The target is ORF16 from Nitrosopumilaceae spindle-shaped virus.

Target sequence: MTYFETLLNEVSTGHFNANYKLIVICKLSSSPNFTETKENLAIELSQNNKDKPHPYFMTHNTVFDVLSKRLGLVEKIDNSYKLAGKLTPDQVKEIKKACKSKMETMA

Starting minibinder sequence: SEKDRAVEDLLDYFYELGLEMPDLDKLEKAYERDPRAHKRLVRAARALVRAVKRGLLSDEESERRAREIERAVRRAIREVEAEEAEEAQ

A model of the two together, with the target as the first chain:
Amino acid sequence: MTYFETLLNEVSTGHFNANYKLIVICKLSSSPNFTETKENLAIELSQNNKDKPHPYFMTHNTVFDVLSKRLGLVEKIDNSYKLAGKLTPDQVKEIKKACKSKMETMA
Amino acid sequence: SEKDRAVEDLLDYFYELGLEMPDLDKLEKAYERDPRAHKRLVRAARALVRAVKRGLLSDEESERRAREIERAVRRAIREVEAEEAEEAQ
Repeated sequence: MTYFETLLNEVSTGHFNANYKLIVICKLSSSPNFTETKENLAIELSQNNKDKPHPYFMTHNTVFDVLSKRLGLVEKIDNSYKLAGKLTPDQVKEIKKACKSKMETMA
Repeated sequence: SEKDRAVEDLLDYFYELGLEMPDLDKLEKAYERDPRAHKRLVRAARALVRAVKRGLLSDEESERRAREIERAVRRAIREVEAEEAEEAQ
């Protein structure tokens, strides 16, 4: 399977009890060269957590270890993370649609 | 795998509860030492997350119950760390 097919399958059929994986994938898909700093990703996650009873304002390395170490979908590069592959503009649209749809079914 | 699902479930619920997420490798080892205890914690955490989302608990009660789960996970990880320290001698 191509990287796109692997990523789409994971987003669409994966088992999620929290949305942090989907938020990170969606943000990276829209980022220049599919890359974003750890700090900016933590900000993104914190903004999506503000409505929880115990908002999480700092992101532990474990969030990113799950995505990179176990799923192989994301790579760590210095203080940044990137998608482990590339997406065309149409593929970015499909991934973002799948992420949003999945998060809606989780709410 | 069953391990991967159970470990990620507990991490997801820690994220939802705003708890400090444990180290991935150590949590995996804690699961391997006692999968049934880990699964009981997953069920407890899921129930707590659902109760919080439904507005059934005060902030103080949700914090208390979340800390109980966190302490149980920390105990399991300390046992892994003790074993690793013995192996390093």

All structures and binding outcomes here are computed predictions, not measurements.

How does predicted binding respond to valine in place of the binder's Tyr15 and leucine in place of Met21? Decline, relative to the starting baseline. Tyr15, in helix 1, touches the target's Ala18, Tyr20, Tyr56 and Val63 and hydrogen-bonds to Asn49; valine reaches only Tyr20. In the following loop, Leu21 gives up methionine's contacts with target Tyr20 and Val63. Lost packing is the likely cost.

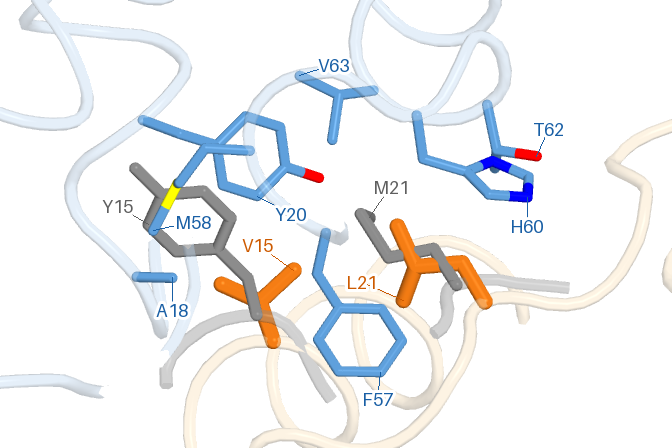
Valine for Tyr15 and leucine for Met21 near target Ala18, Tyr20, Thr62 and Val63, with old side chains gray, new ones orange and target residues blue. Throughout, dashed lines are the polar contacts of just the one model drawn; only those that persist from model to model count as bonds in the text.

Is tryptophan in place of Asp4 worth making? Probably, yes: a gain in binding is predicted. This helix 1 position loses its salt bridge to target Arg70 but still packs against it, perhaps because a broad aromatic ring suits arginine's flat, charged end. This variant becomes the baseline.

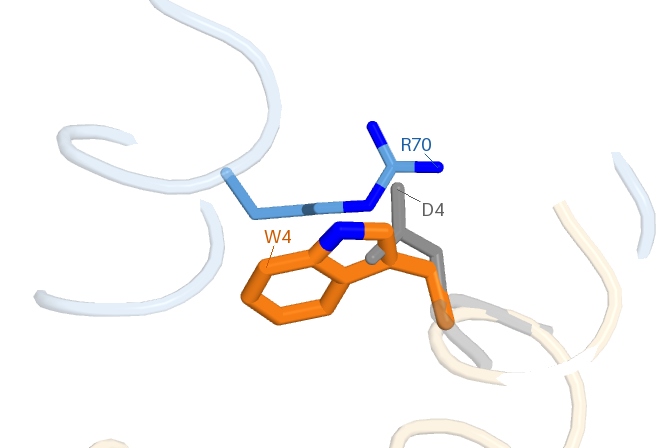
Tryptophan for Asp4 beside target Arg70.

Is alanine in place of Met21 an upgrade? No, it is a predicted downgrade. Methionine spans the target's Tyr20, Thr62 and Val63, while alanine touches only Thr62. The binder's Tyr15 also loses its hydrogen bond to target Asn49, suggesting that a methyl group supports this region poorly.

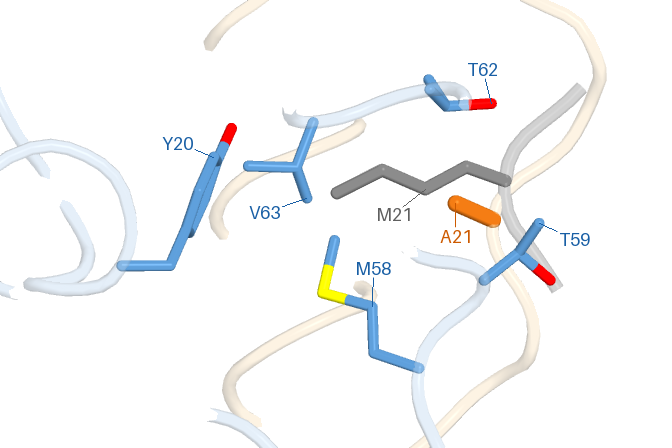
Alanine for Met21 near target Tyr20, Thr62 and Val63.

What is the outcome of tryptophan in place of Tyr15 with leucine in place of Met21? An improvement in predicted binding. Trp15 keeps the target's Ala18 and Tyr20 and trades Asn49 and Met58 for Leu45 and Val63, while Leu21 touches only Thr62. Since leucine also accompanied the unfavorable Val15, the large ring is the likelier source of the gain. Both substitutions join the baseline.

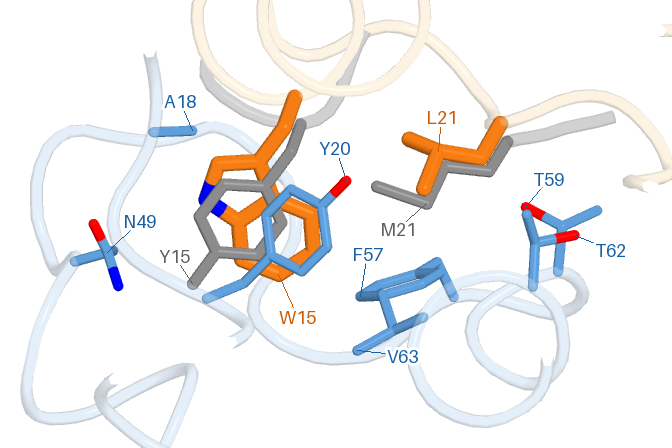
Tryptophan for Tyr15 and leucine for Met21 near target Ala18, Tyr20, Thr62 and Val63.

Is the variant with tyrosine in place of Asp9 and glutamate in place of Asp23 predicted to bind more weakly or more strongly? More weakly, the prediction says. Asp9, in helix 1, hydrogen-bonds to the target's His15 and Asn17, whereas tyrosine merely rests against them. Loop position 23 only grazes target Thr62 either way, so the missing bonds are the more plausible cause.

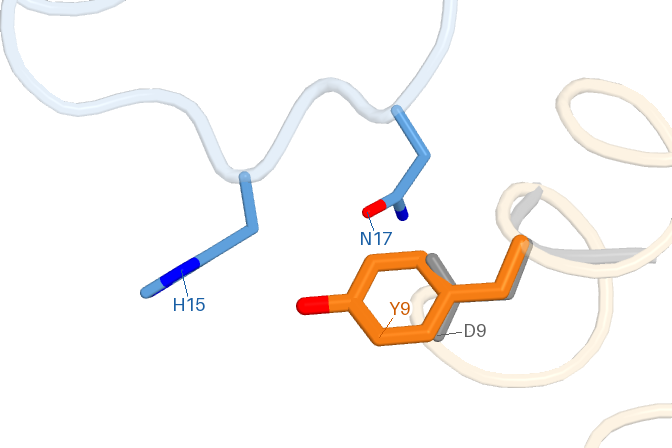
Tyrosine for Asp9 beside target His15 and Asn17.

What are valine in place of Tyr13, tyrosine in place of Trp15 and arginine in place of Leu24 expected to do to binding? Likely diminish it greatly. In the baseline, Tyr13 hydrogen-bonds to target Asn17, Trp15 fills a largely nonpolar patch, and Leu24, in helix 2, lies against target Asp65 and Val66. The variant has no reliable modelled placement, so its contacts cannot explain the loss.

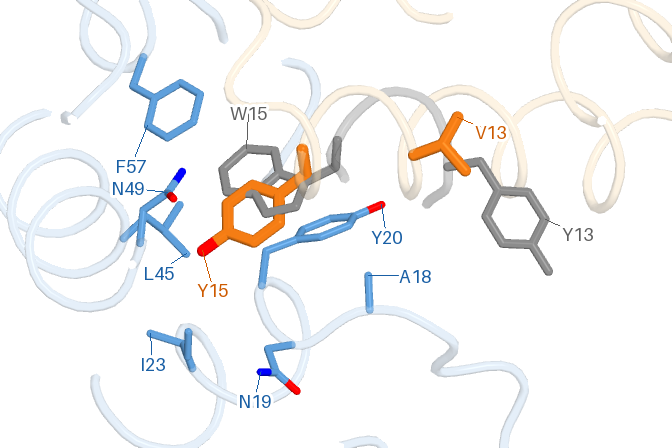
Tyrosine for Trp15 and valine for Tyr13, with target Ala18, Tyr20, Leu45 and Asn49.

What word sums up isoleucine in place of Leu11, phenylalanine in place of Trp15 and tryptophan in place of Leu21? Decline, and a steep one in predicted binding. Ile11, in helix 1, keeps its contact with target Thr62. Phe15 loses the target's Leu45 and Val63, while Trp21 spreads across Tyr56, Phe57, His60, Thr62 and Val63. Extra bulk in the loop may be no substitute for tryptophan at 15, though no substitution is isolated.

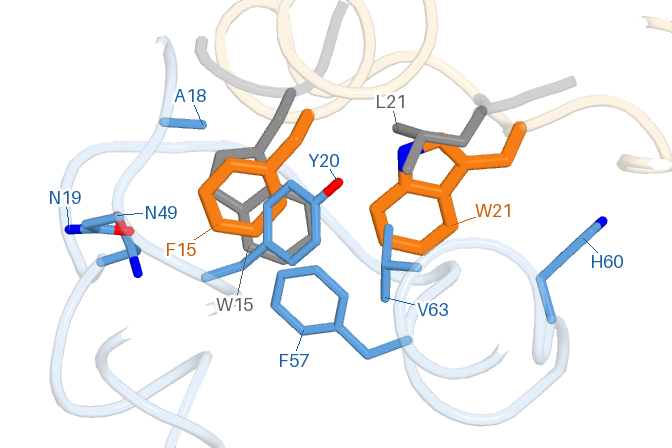
Phenylalanine for Trp15 and tryptophan for Leu21 near target Tyr20, Phe57, His60 and Val63.

Are glutamate in place of Asp12 and tyrosine in place of Asp23 worthwhile? Probably not; binding is predicted to fall sharply. Asp12, in helix 1, hydrogen-bonds to the target's Tyr20 and Asn17 backbone and forms a salt bridge with Lys21. Glutamate keeps the latter two but loses the Tyr20 bond, and binder Trp15 slips off target Val63. Tyr23 remains peripheral, so glutamate's extra length is the main suspect.

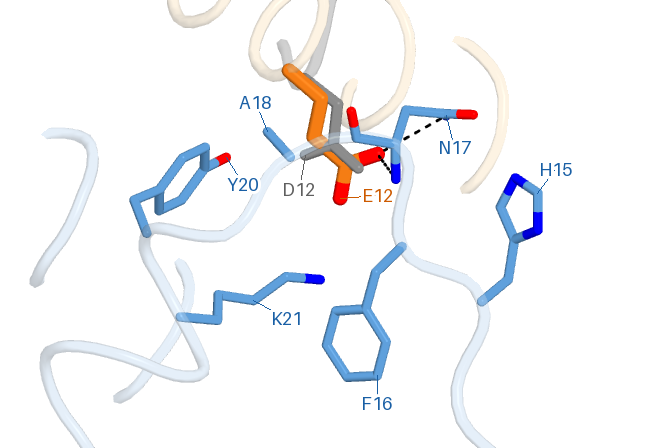
Glutamate for Asp12 among target Asn17, Tyr20 and Lys21.

Do threonine in place of Arg5 and alanine in place of Pro22 upgrade the baseline? No, the model makes them a downgrade. Arg5, in helix 1, packs against and hydrogen-bonds to target His15, which threonine scarcely reaches. Ala22 preserves the backbone hydrogen bond to target Thr62, but may leave the loop more flexible than proline does. Either could contribute.

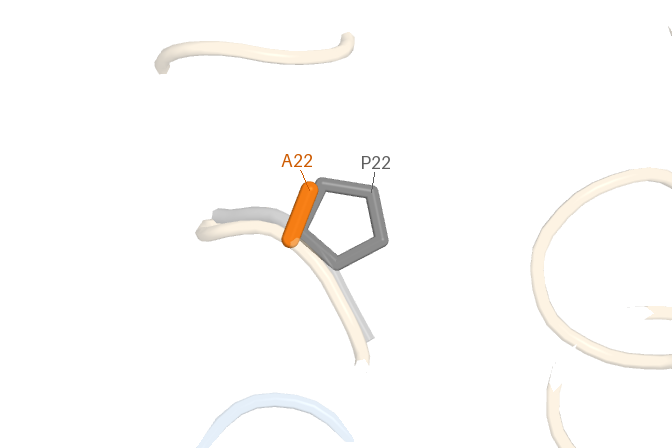
Alanine for Pro22, with no target residue near enough to draw.

What comes of leucine in place of Glu8, proline in place of Glu20 and lysine in place of Glu63? A predicted improvement in binding. Leu8, in helix 1, gives up salt bridges to the target's Lys21 and Arg70 but stays on Val66, a natural nonpolar partner. Pro20 gives the loop a contact with target Tyr56, and Lys63, in helix 4, brushes Pro53 and His54. Binder Trp15 gains a hydrogen bond to target Asn48, and binder Leu17 a backbone one to His54. The credit cannot be divided, and all three enter the baseline.

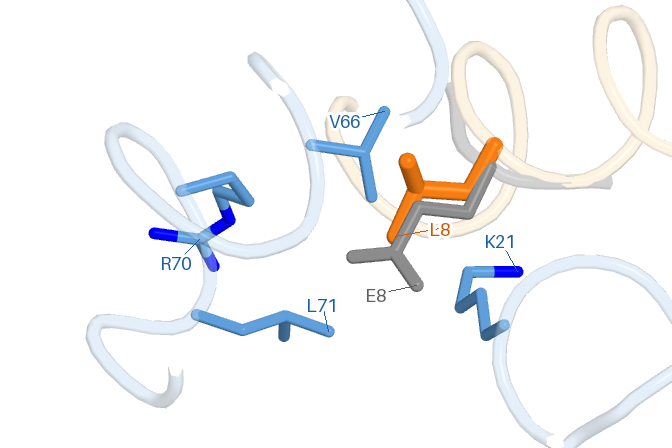
Leucine for Glu8 near target Lys21, Val66 and Arg70.

Would serine in place of Leu17 weaken or strengthen predicted binding? Most likely weaken it considerably. This helix 1 position loses its backbone hydrogen bond to target His54, and binder Trp15 loses its bond to Asn48, although helix 2 gains salt bridges to target Arg70. Serine has the same backbone groups, so leucine probably helps indirectly, by holding the helix end in position.

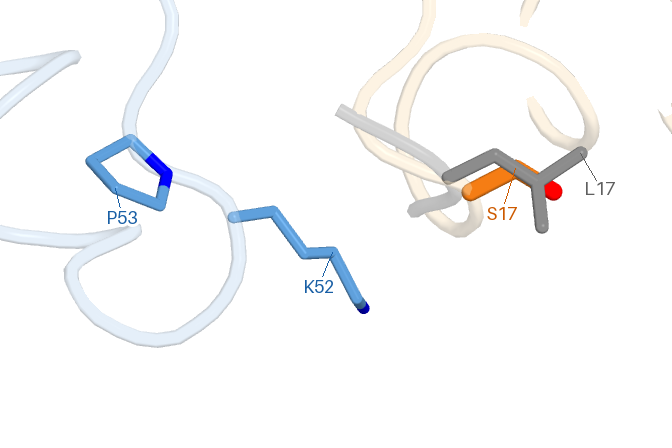
Serine for Leu17 near target Lys52 and Pro53.

What is methionine in place of Trp15 likely to do? Severely reduce predicted binding. Tryptophan now touches the target's Ala18, Tyr20, Leu45, Asn48, Asn49, His60 and Val63; methionine retains only Tyr20. Binder Tyr13 and Leu17 also lose their hydrogen bonds to the target. A flexible nonpolar chain apparently cannot replace a broad ring with a hydrogen-bond donor.

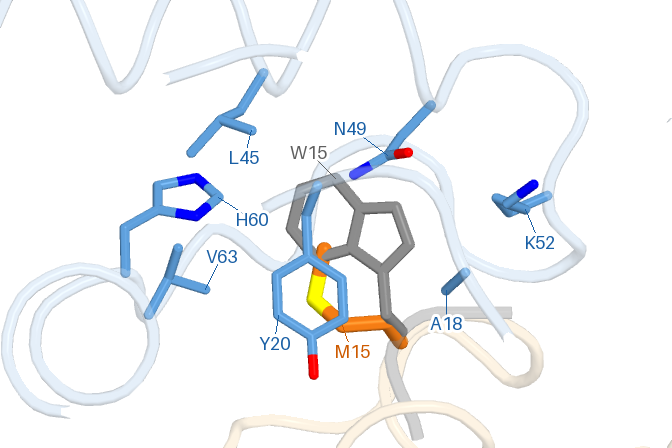
Methionine for Trp15 among target Ala18, Tyr20, Leu45 and Val63.

Which word describes the effect of methionine in place of Leu11, asparagine in place of Asp12 and phenylalanine in place of Tyr13? Decline, predicted to be large. The variant cannot be placed with confidence, so only chemistry offers clues. Asparagine lacks the charge that pairs with target Lys21, and phenylalanine lacks the hydroxyl available to target Asn17.

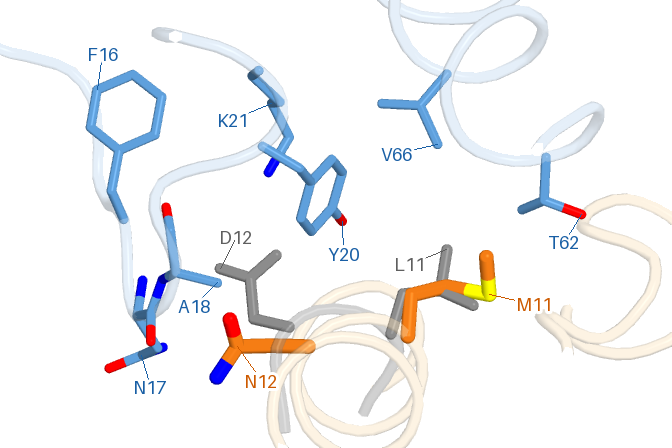
Asparagine for Asp12 and methionine for Leu11, laid onto the baseline's pose near target Asn17, Tyr20, Lys21 and Thr62.

Is phenylalanine in place of Leu24 worth it? Probably not; a large drop in binding is expected. The ring keeps target Val66 but exchanges Asp65 for Arg70. Farther off, binder Trp15 and Leu17 lose their hydrogen bonds to target Asn48 and His54, suggesting that the added bulk shifts how the binder sits.

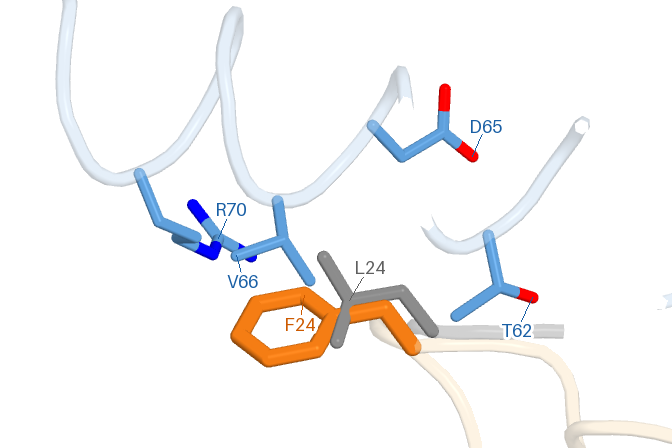
Phenylalanine for Leu24 near target Asp65, Val66 and Arg70.

Is threonine in place of Leu24 an upgrade? No, it is a major predicted downgrade, even though binder Asp23 no longer sits near the like-charged target Asp65. Threonine only skims the target's Thr62 and Val66, and is probably too short and polar to reproduce leucine's packing.

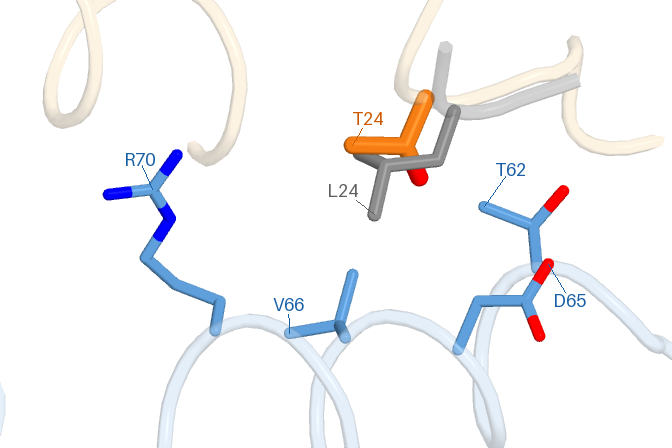
Threonine for Leu24 near target Thr62, Asp65 and Val66.

What is the outcome of glutamate in place of Asp12 alone? A large reduction in computed binding. Glutamate still bonds to the target's Asn17 backbone, but loses the Tyr20 hydrogen bond and the Lys21 salt bridge. Binder Trp15 and Leu17 lose their bonds to target Asn48 and His54. With charge unchanged, the extra methylene appears to spoil the fit.

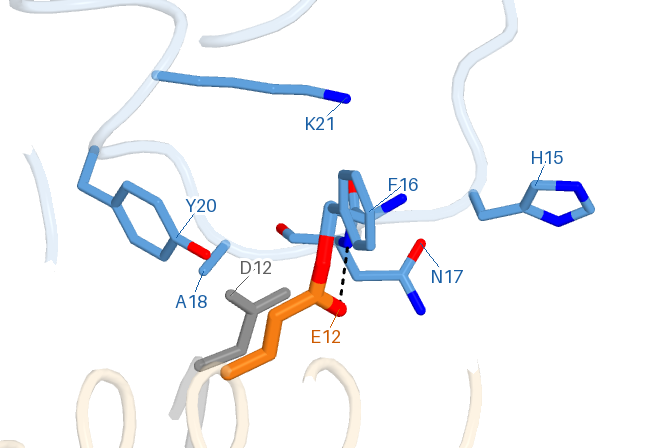
Glutamate for Asp12 beside target Phe16, Asn17, Tyr20 and Lys21.

Is the variant with phenylalanine in place of Tyr13 and tyrosine in place of Trp15 expected to bind more weakly or more strongly? Much more weakly, as modelled. Phe13 still touches target Asn17 but cannot hydrogen-bond to it. Tyr15 keeps the bond to target Asn48 yet loses Leu45, His60 and Val63. Both losses may matter.

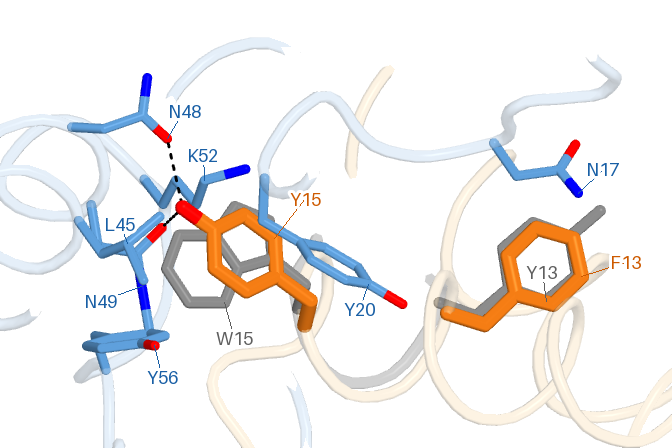
Tyrosine for Trp15 and phenylalanine for Tyr13 near target Asn17, Tyr20, Leu45 and Asn48.

The best design carries Trp4, Leu8, Trp15, Pro20, Leu21 and Lys63. It is predicted to bind far better than the start, with a confidently modelled interface.

Final sequence: SEKWRAVLDLLDYFWELGLPLPDLDKLEKAYERDPRAHKRLVRAARALVRAVKRGLLSDEESKRRAREIERAVRRAIREVEAEEAEEAQ

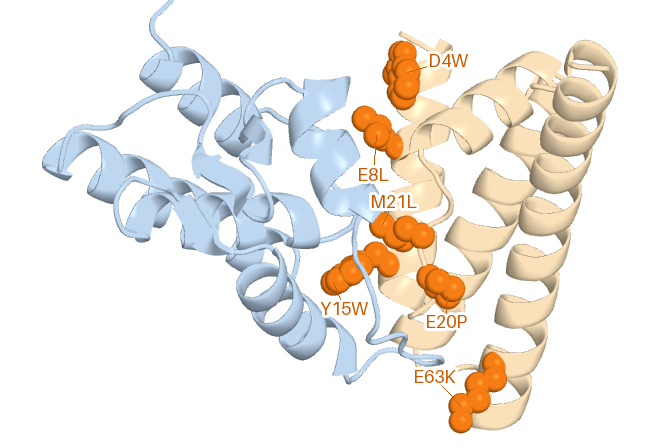
The final complex, with the target pale blue, the binder pale orange and side chains that differ from the start as orange spheres.

The predictions favor a binder anchored by helix 1. Position 15 does best with tryptophan, which fills the space among the target's Ala18, Tyr20, Leu45 and Val63 and hydrogen-bonds to Asn48. Position 12 needs aspartate's short reach to target Asn17, Tyr20 and Lys21. Arg5, Asp9 and Tyr13 supply hydrogen bonds to the target's His15 and Asn17, though these were tested only in combinations.

Around that core, the predictions favor tryptophan at 4 against target Arg70, leucine at 17 to support the backbone bond to target His54, and leucine at 24 on target Val66. Leu8, Pro20 and Lys63 are supported as a group. The things to avoid are a smaller side chain at 15, a longer acid at 12, serine at 17, alanine at 21, and a bulkier or short polar residue at 24. Close fit appears to matter more here than added salt bridges.